User: The target is a surface-adhesin E family protein from Pseudoduganella.

Target sequence: MRALSSALLLAVSATALPAAHAAEWTRVGRGANPEVYVDLASIKEENNGRSAWVMRNFRKEQTAPDGKPYRSMRVQHLYACQDHTATLQAQAFYPDAMGKGEAIGNFKYEQYDAEKIAAGSAMDSVSRRVCRKKLRKVRR

Starting nanobody, numbered sequentially: QVQLQESGGGLVQAGGSLRLSCAASGSISTGYIMTWYRQAPGKQREWVATMIPGGGKFYASSVEGRFTLSRDNAKNTVYLQMNSLKPEDTAVYYCNLQRFEREYWGQGTQVTVSS

Predicted structure:
């Protein structure tokens, strides 16, 4: 149990996140509540997989972990492409659709267990898109 | 697939205490957001308390200081300790688990606080 890490970093204030000016939101899966989008520009190679931001866009008002209402959420996972698992890294909750408005809550997560991605799920569609994206090599 | 079972509700006099349990079956991880809601007759469902991954805890202002969340990882169970109960705490209490856009609800447990 990592109570220390959760309590230590406290959700950093409700200040607005910097706008993701180069976001490439691409819809994945067929769900409508929520609609799920992957930010293709956010995909980065990591030591043990790839990280990416996903937008969850709800038609119905949702309740954030601190009880505040929200309509959309950006969530970051680390996708272990070889193991077909995902690890939650961060969430940001927004009062309006598609990440509009000032974020009403931001949470970062450290040292959470990876979970297997269920076949046919929206996360499965996301992971396939993230893991097959060609990334530019950095010149050596 | 996750199944949830709430227990621990009952009839109690104002000022009393109850401990609710939400036991999960099947394979779950510590990555679930665990939320208690309550619903009194004729009212909308109300958020009560949330435990996020990593153990962070949040409470509605109406219950803060009186209700306490805890977890027993070995038993795959989350608890809601309810102290200093008031008649306005009377409701059916529901536990909710959420992860990967999946959401699971228990059937609820009745809490009745008499004056």
């Amino acid at each position: 149990m990592r109570a220390l890490s959760s309590a230590l970093l406290l959700a950093v204030s409700a200040t607005a996140l910097p706008a993701a000016h180069a976001a490439e939101w691409t819809r994945v899966g067929r769900g409508a509540n929520p609609e799920v989008y992957v930010d293709l520009a956010s995909i980065k190679e990591e030591n043990n997989g790839r990280s990416a931001w996903v937008m969850r866009n709800f038609r119905k008002e949702q309740t954030a972990p601190d009880g505040k209402p929200y309509r959309s959420m950006r969530v970051q996972h680390l996708y272990a492409c070889q193991d077909h698992t995902a690890t939650l890294q961060a969430q940001a909750f927004y009062p309006d659709a598609m990440g509009k408005g000032e974020a009403i809550g931001n949470f970062k997560y450290e040292q959470y267990d990876a979970e297997k991605i269920a076949a046919g799920s929206a996360m499965d569609s996301v992971s396939r898109r993230v893991c097959r994206k060609k990334l530019r090599k950095v010149r050596r | 697939q996750v199944q949830l079972q709430e227990s621990g509700g009952g009839l109690v006099q104002a000022g009393g205490s109850l401990r609710l349990s939400c036991a999960a079956s099947g394979s779950i991880s510590t990555g679930y957001i665990m939320t208690w809601y309550r619903q009194a007759p004729g009212k909308q469902r109300e958020w009560v308390a949330t435990m996020i991954p990593g153990g962070g805890k949040f409470y509605a202002s109406s219950v803060e200081g009186r209700f306490t969340l805890s977890r027993d990882n070995a038993k795959n169970t989350v608890y809601l300790q309810m102290n200093s109960l008031k008649p306005e705490d009377t409701a059916v209490y529901y536990c909710n688990l959420q992860r990967f856009e999946r959401e699971y609800w228990g059937q609820g447990t009745q809490v009745t606080v008499s004056s």

All structures and binding effects here are computed, not measured.

The first round is T30S, in CDR1 of a binder with no reliable pose. Does it tighten or loosen the modelled complex?

Expert: Neither; the modelled complex is about as tight as before. Ser30 only grazes target Tyr112 and Asp113, and the starting design remains the current lead.

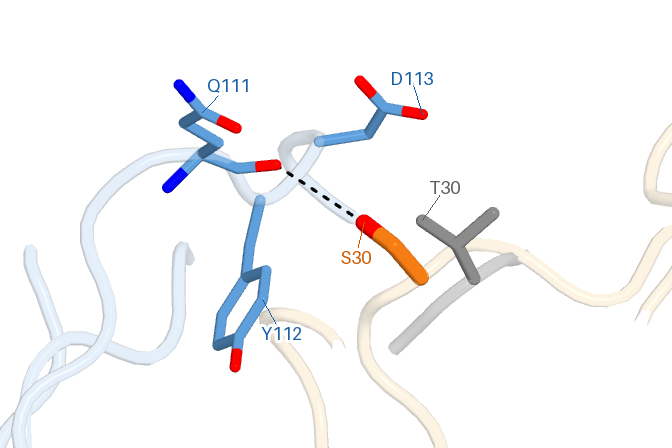
T30S near target Tyr112 and Asp113, with the old side chain gray, the new orange and target residues blue. Throughout, dashed lines are the polar contacts of just the one model drawn; the text goes by what most predictions agree on, which may be fewer bonds.

User: Evaluate I33F+Q98E+E101I+R102D, in CDR1 and CDR3, where the old residues have no dependable contacts.

Expert: Predicted affinity increases greatly, making this the current lead. Phe33 rests against target Pro65, Leu88, Gln91 and Tyr109, and Glu98 forms a salt bridge with target Arg56. Ile101 meets target Val54, Arg56, Ala122, Met123 and Val126, while Asp102 hydrogen-bonds to the target backbone at Ala122 and Met123. Nonpolar packing and better-placed charges probably cooperate, but no single mutation can take the credit.

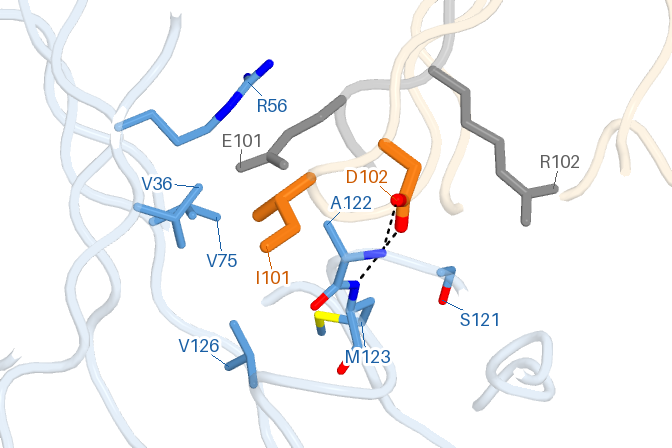
E101I+R102D with target Arg56, Ala122 and Met123.

User: Glu98 pairs with target Arg56. Which direction does affinity move with E98D?

Expert: Sharply downward, in the prediction. Asp98 keeps the salt bridge, but CDR1 loses contacts with target Glu115 and Leu88 while others form. The shorter side chain may pull the binder out of register.

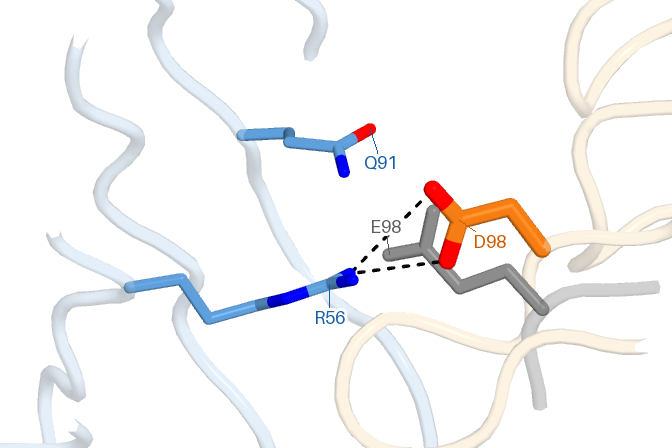
E98D with target Arg56 and Gln91.

User: Phe58 in CDR2 lies against target Pro65, Asp66 and Phe107. Does F58T tighten or loosen the complex?

Expert: It loosens the modelled complex. Thr58 touches target Pro65 and hydrogen-bonds to its backbone, but loses the other two partners, and framework Trp47 leaves target Asp66. One hydrogen bond apparently cannot replace the ring's broad coverage.

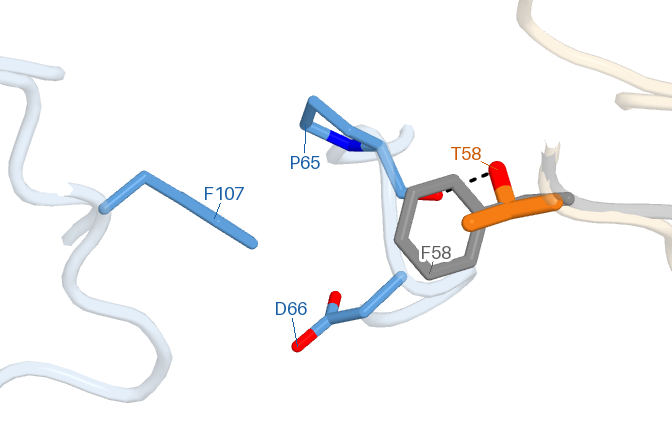
F58T with target Pro65, Asp66 and Phe107.

User: Phe100 in CDR3 touches target His77, Ala86, Glu115, Lys116, Ile117 and Met123. Evaluate F100L.

Expert: Computed affinity increases, and this becomes the current lead. Leu100 keeps those partners except His77 and Lys116. Arg99 now leans on target Glu115, and Asp102 hydrogen-bonds to target Ser121. Although some other contacts disappear, the smaller side chain may seat the loop better.

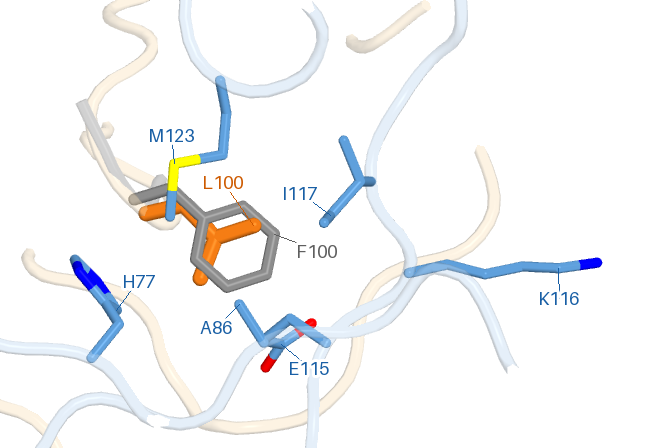
F100L with target Ala86, Ile117 and Met123.

User: Tyr32 in CDR1 just brushes target Glu115. Which way does Y32Q move affinity?

Expert: Nowhere much, by the prediction, so the current lead stands. Gln32 hydrogen-bonds to target Glu115, perhaps merely replacing bonds to water.

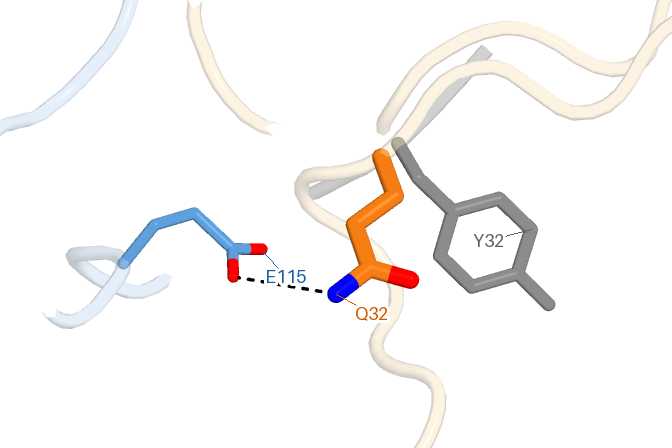
Y32Q with target Glu115.

User: Arg99 in CDR3 contacts target Glu115 and hydrogen-bonds to the Lys116 backbone. Does R99D tighten or loosen the complex?

Expert: It loosens the modelled complex greatly, leaving no reliable pose. Aspartate cannot donate that hydrogen bond and is probably repelled by target Glu115.

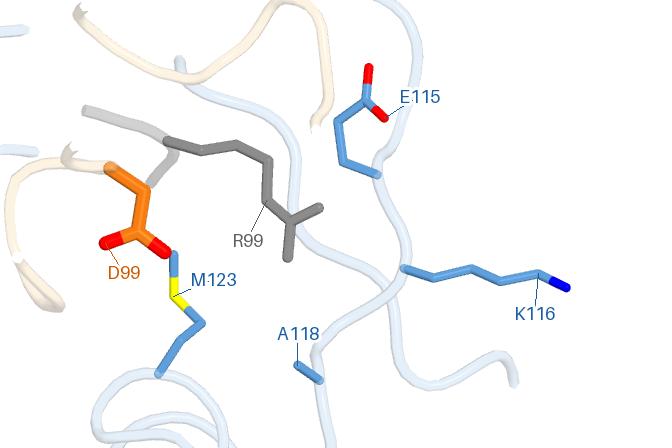
R99D with target Glu115 and Lys116.

User: Evaluate Y32W+F33S+I101S+D102L. Tyr32 grazes target Glu115, Phe33 covers the target's Leu88 patch, and Ile101 and Asp102 engage target Ala122 and Met123.

Expert: Predicted affinity decreases steeply. Trp32 and Ser33 make no lasting contact, Ser101 touches only target Arg56, and Leu102 only target Ser121. Lost packing and lost hydrogen bonds are both plausible causes.

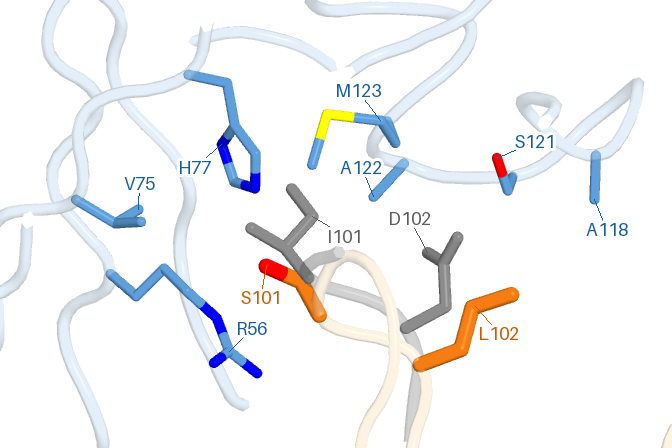
I101S+D102L with target Arg56, Ser121 and Met123.

User: Where does affinity go with S29Y+F33S+R99S+I101K? Ser29 in CDR1 hydrogen-bonds to target Glu115, while Phe33, Arg99 and Ile101 sit against target Leu88, Glu115 and Arg56, respectively.

Expert: Far downward, in the model. No dependable pose emerges, so contacts cannot explain it, though losing the ring at 33 and putting lysine near target Arg56 may contribute.

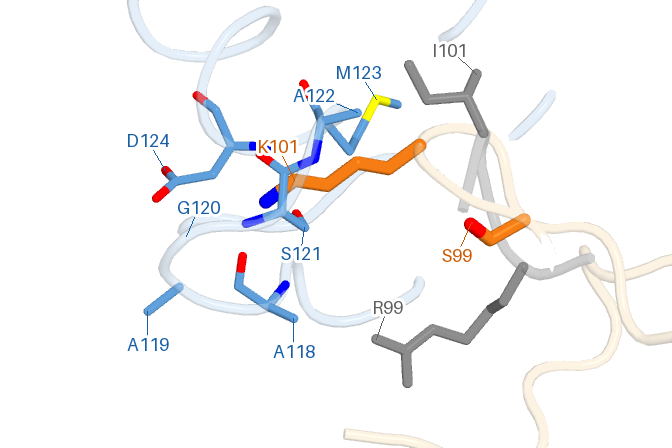
I101K+R99S laid onto the earlier design's pose, near target Ala118 through Asp124.

User: Does I28N+G31R+L100W+I101Y tighten or loosen the complex? In CDR1, Ile28 has no stable contact and the Gly31 backbone bonds to target Glu115. Leu100 and Ile101 both touch target Met123.

Expert: It loosens the modelled complex markedly. The pose shifts, with Arg31, Trp100 and Tyr101 hydrogen-bonding to target Asp113, His77 and Tyr79, respectively. Phe33 loses target Leu88 and Tyr109, and Ser29 its bond to target Glu115. The added bulk may create contacts at the expense of better ones.

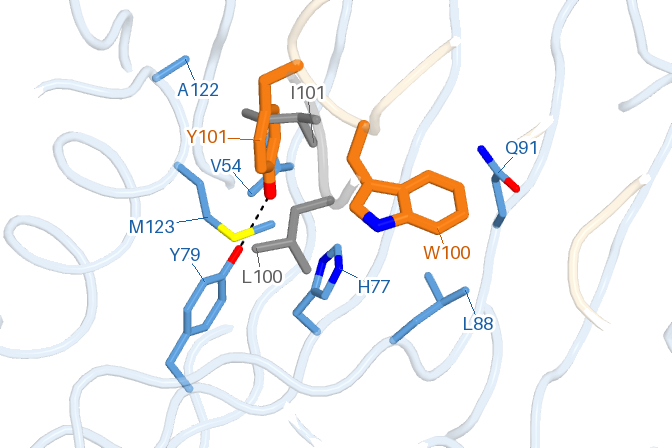
I101Y+L100W with target His77, Tyr79 and Met123.

User: Evaluate T50S+G54N+F58V+L100Y. In CDR2, Thr50 and Phe58 touch target Pro65, while Gly54 has no regular partner. Leu100 nestles by target Ala86 and Ile117.

Expert: Expected affinity decreases greatly, and the pose becomes uncertain. Thinner packing at 58 and crowding at 100 are possible reasons, but neither is isolated.

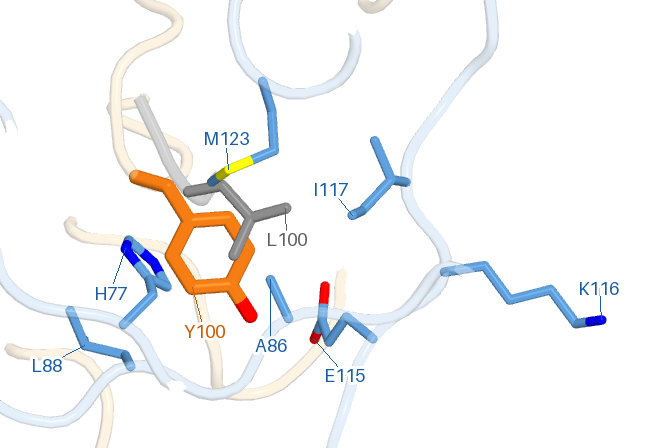
L100Y with target Ala86, Ile117 and Met123.

User: Gly31 bonds to target Glu115, and Ile101 meets target Arg56, Ala122 and Met123. Which direction does affinity move with G31N+I101R?

Expert: Steeply downward, as computed. Asn31 hydrogen-bonds to target Asp113 and Glu115, but Arg101 sits close to target Arg56, Glu98 loses its salt bridge, and Leu100 loses some packing. Repulsion between the arginines probably outweighs the gains.

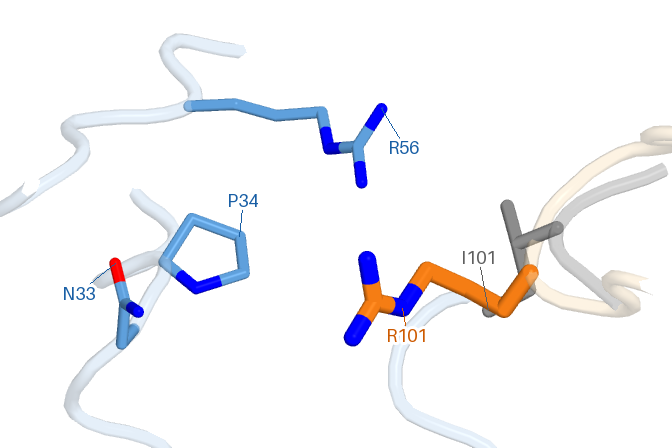
I101R near target Arg56, with the old binder laid onto the new pose.

User: Gly56 in CDR2 has no lasting contact, and Ile101 lies against target Arg56. Does G56S+I101K tighten or loosen the complex?

Expert: It loosens the modelled complex severely, with no trustworthy pose. Positive charge at 101 is again a suspect, though G56S could contribute.

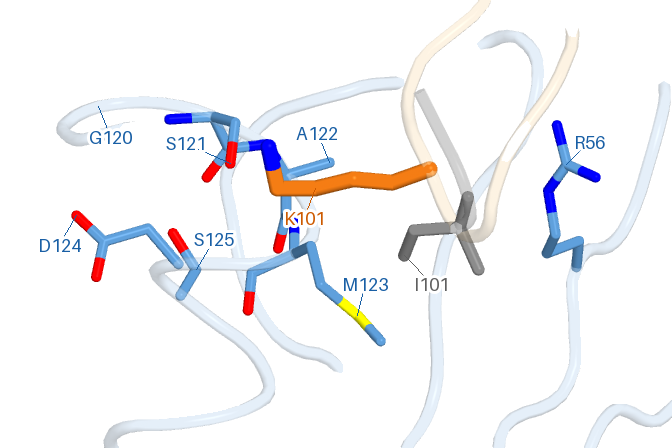
I101K laid onto the earlier design's pose, near target Arg56, Ala122 and Met123.

User: Evaluate P53E+D102T. Pro53 in CDR2 touches target Tyr109, and Asp102 hydrogen-bonds to target Ser121, Ala122 and Met123.

Expert: Predicted affinity decreases greatly. The Glu53 backbone bonds to target Tyr112, but Thr102 holds no steady contact. Losing a carboxylate suited to backbone NH groups probably hurts, as may losing proline's rigidity.

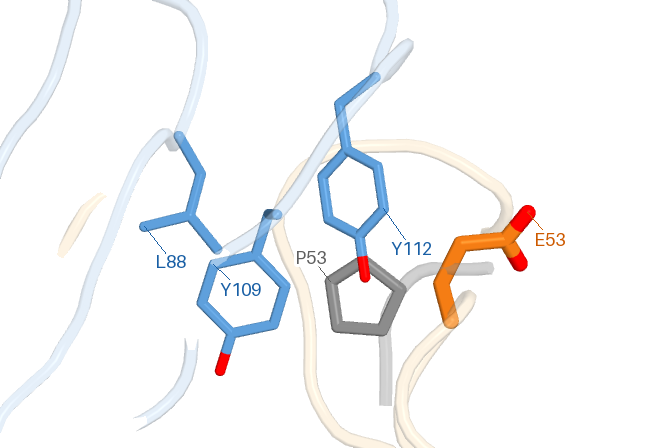
P53E with target Tyr109 and Tyr112.

User: Neither Ile28 in CDR1 nor Lys57 in CDR2 consistently touches the target. Which way does I28V+K57T move affinity?

Expert: Upward, in the prediction, making this the current lead. Val28 grazes target Glu115, Thr57 has no stable partner, and the Ser29 backbone gains a bond to target Glu115. The benefit may be indirect; the contacts do not show which mutation matters.

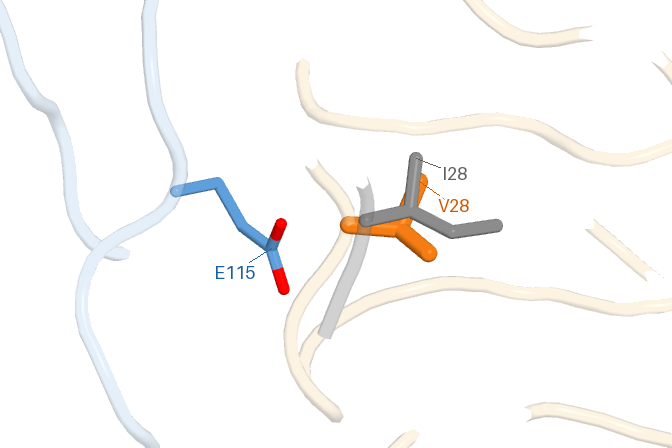
I28V with target Glu115.

User: Does F33Y+F58K+E98G+L100F tighten or loosen the complex? Phe33 and Phe58 touch target Pro65, Glu98 pairs with target Arg56, and Leu100 meets target Ile117.

Expert: It loosens the modelled complex greatly, and no reliable pose remains. Removing the salt bridge and the ring at 58 while reversing F100L probably compounds the damage.

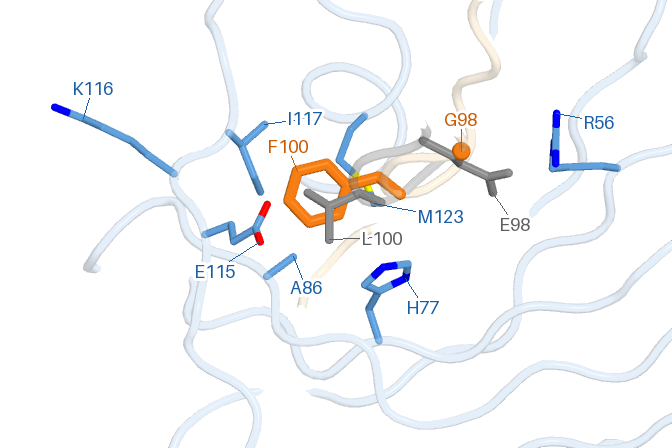
L100F+E98G with target Arg56, Ile117 and Met123.

User: Which design is best overall, and what does this target want?

Expert: The best carries I28V+I33F+K57T+Q98E+F100L+E101I+R102D and is predicted to bind far better than the start.

Its sequence: QVQLQESGGGLVQAGGSLRLSCAASGSVSTGYFMTWYRQAPGKQREWVATMIPGGGTFYASSVEGRFTLSRDNAKNTVYLQMNSLKPEDTAVYYCNLERLIDEYWGQGTQVTVSS

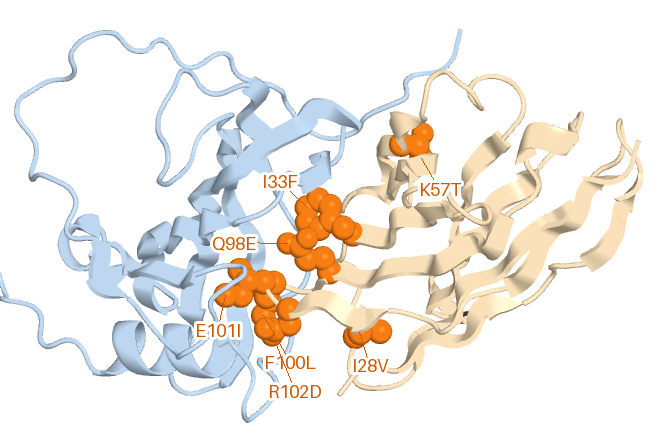
The final complex, target pale blue and binder pale orange, with side chains that differ from the start as orange spheres.

In CDR3, the predictions favor glutamate over aspartate at 98 to pair with target Arg56, arginine at 99 beside target Glu115, and leucine over phenylalanine at 100. They also favor nonpolar isoleucine at 101 and aspartate at 102 against target Ala122 and Met123, and phenylalanine at 33 over target Leu88 and Tyr109, though these rest on combined mutations. Phe58 and framework Trp47 cover the target loop around Asp66, while the binder backbone at 29 to 31 holds target Glu115.

The predictions disfavor positive charge at 101, negative charge at 99, bulky rings at 100, small replacements at 33 or 58, and giving up the carboxylate at 102.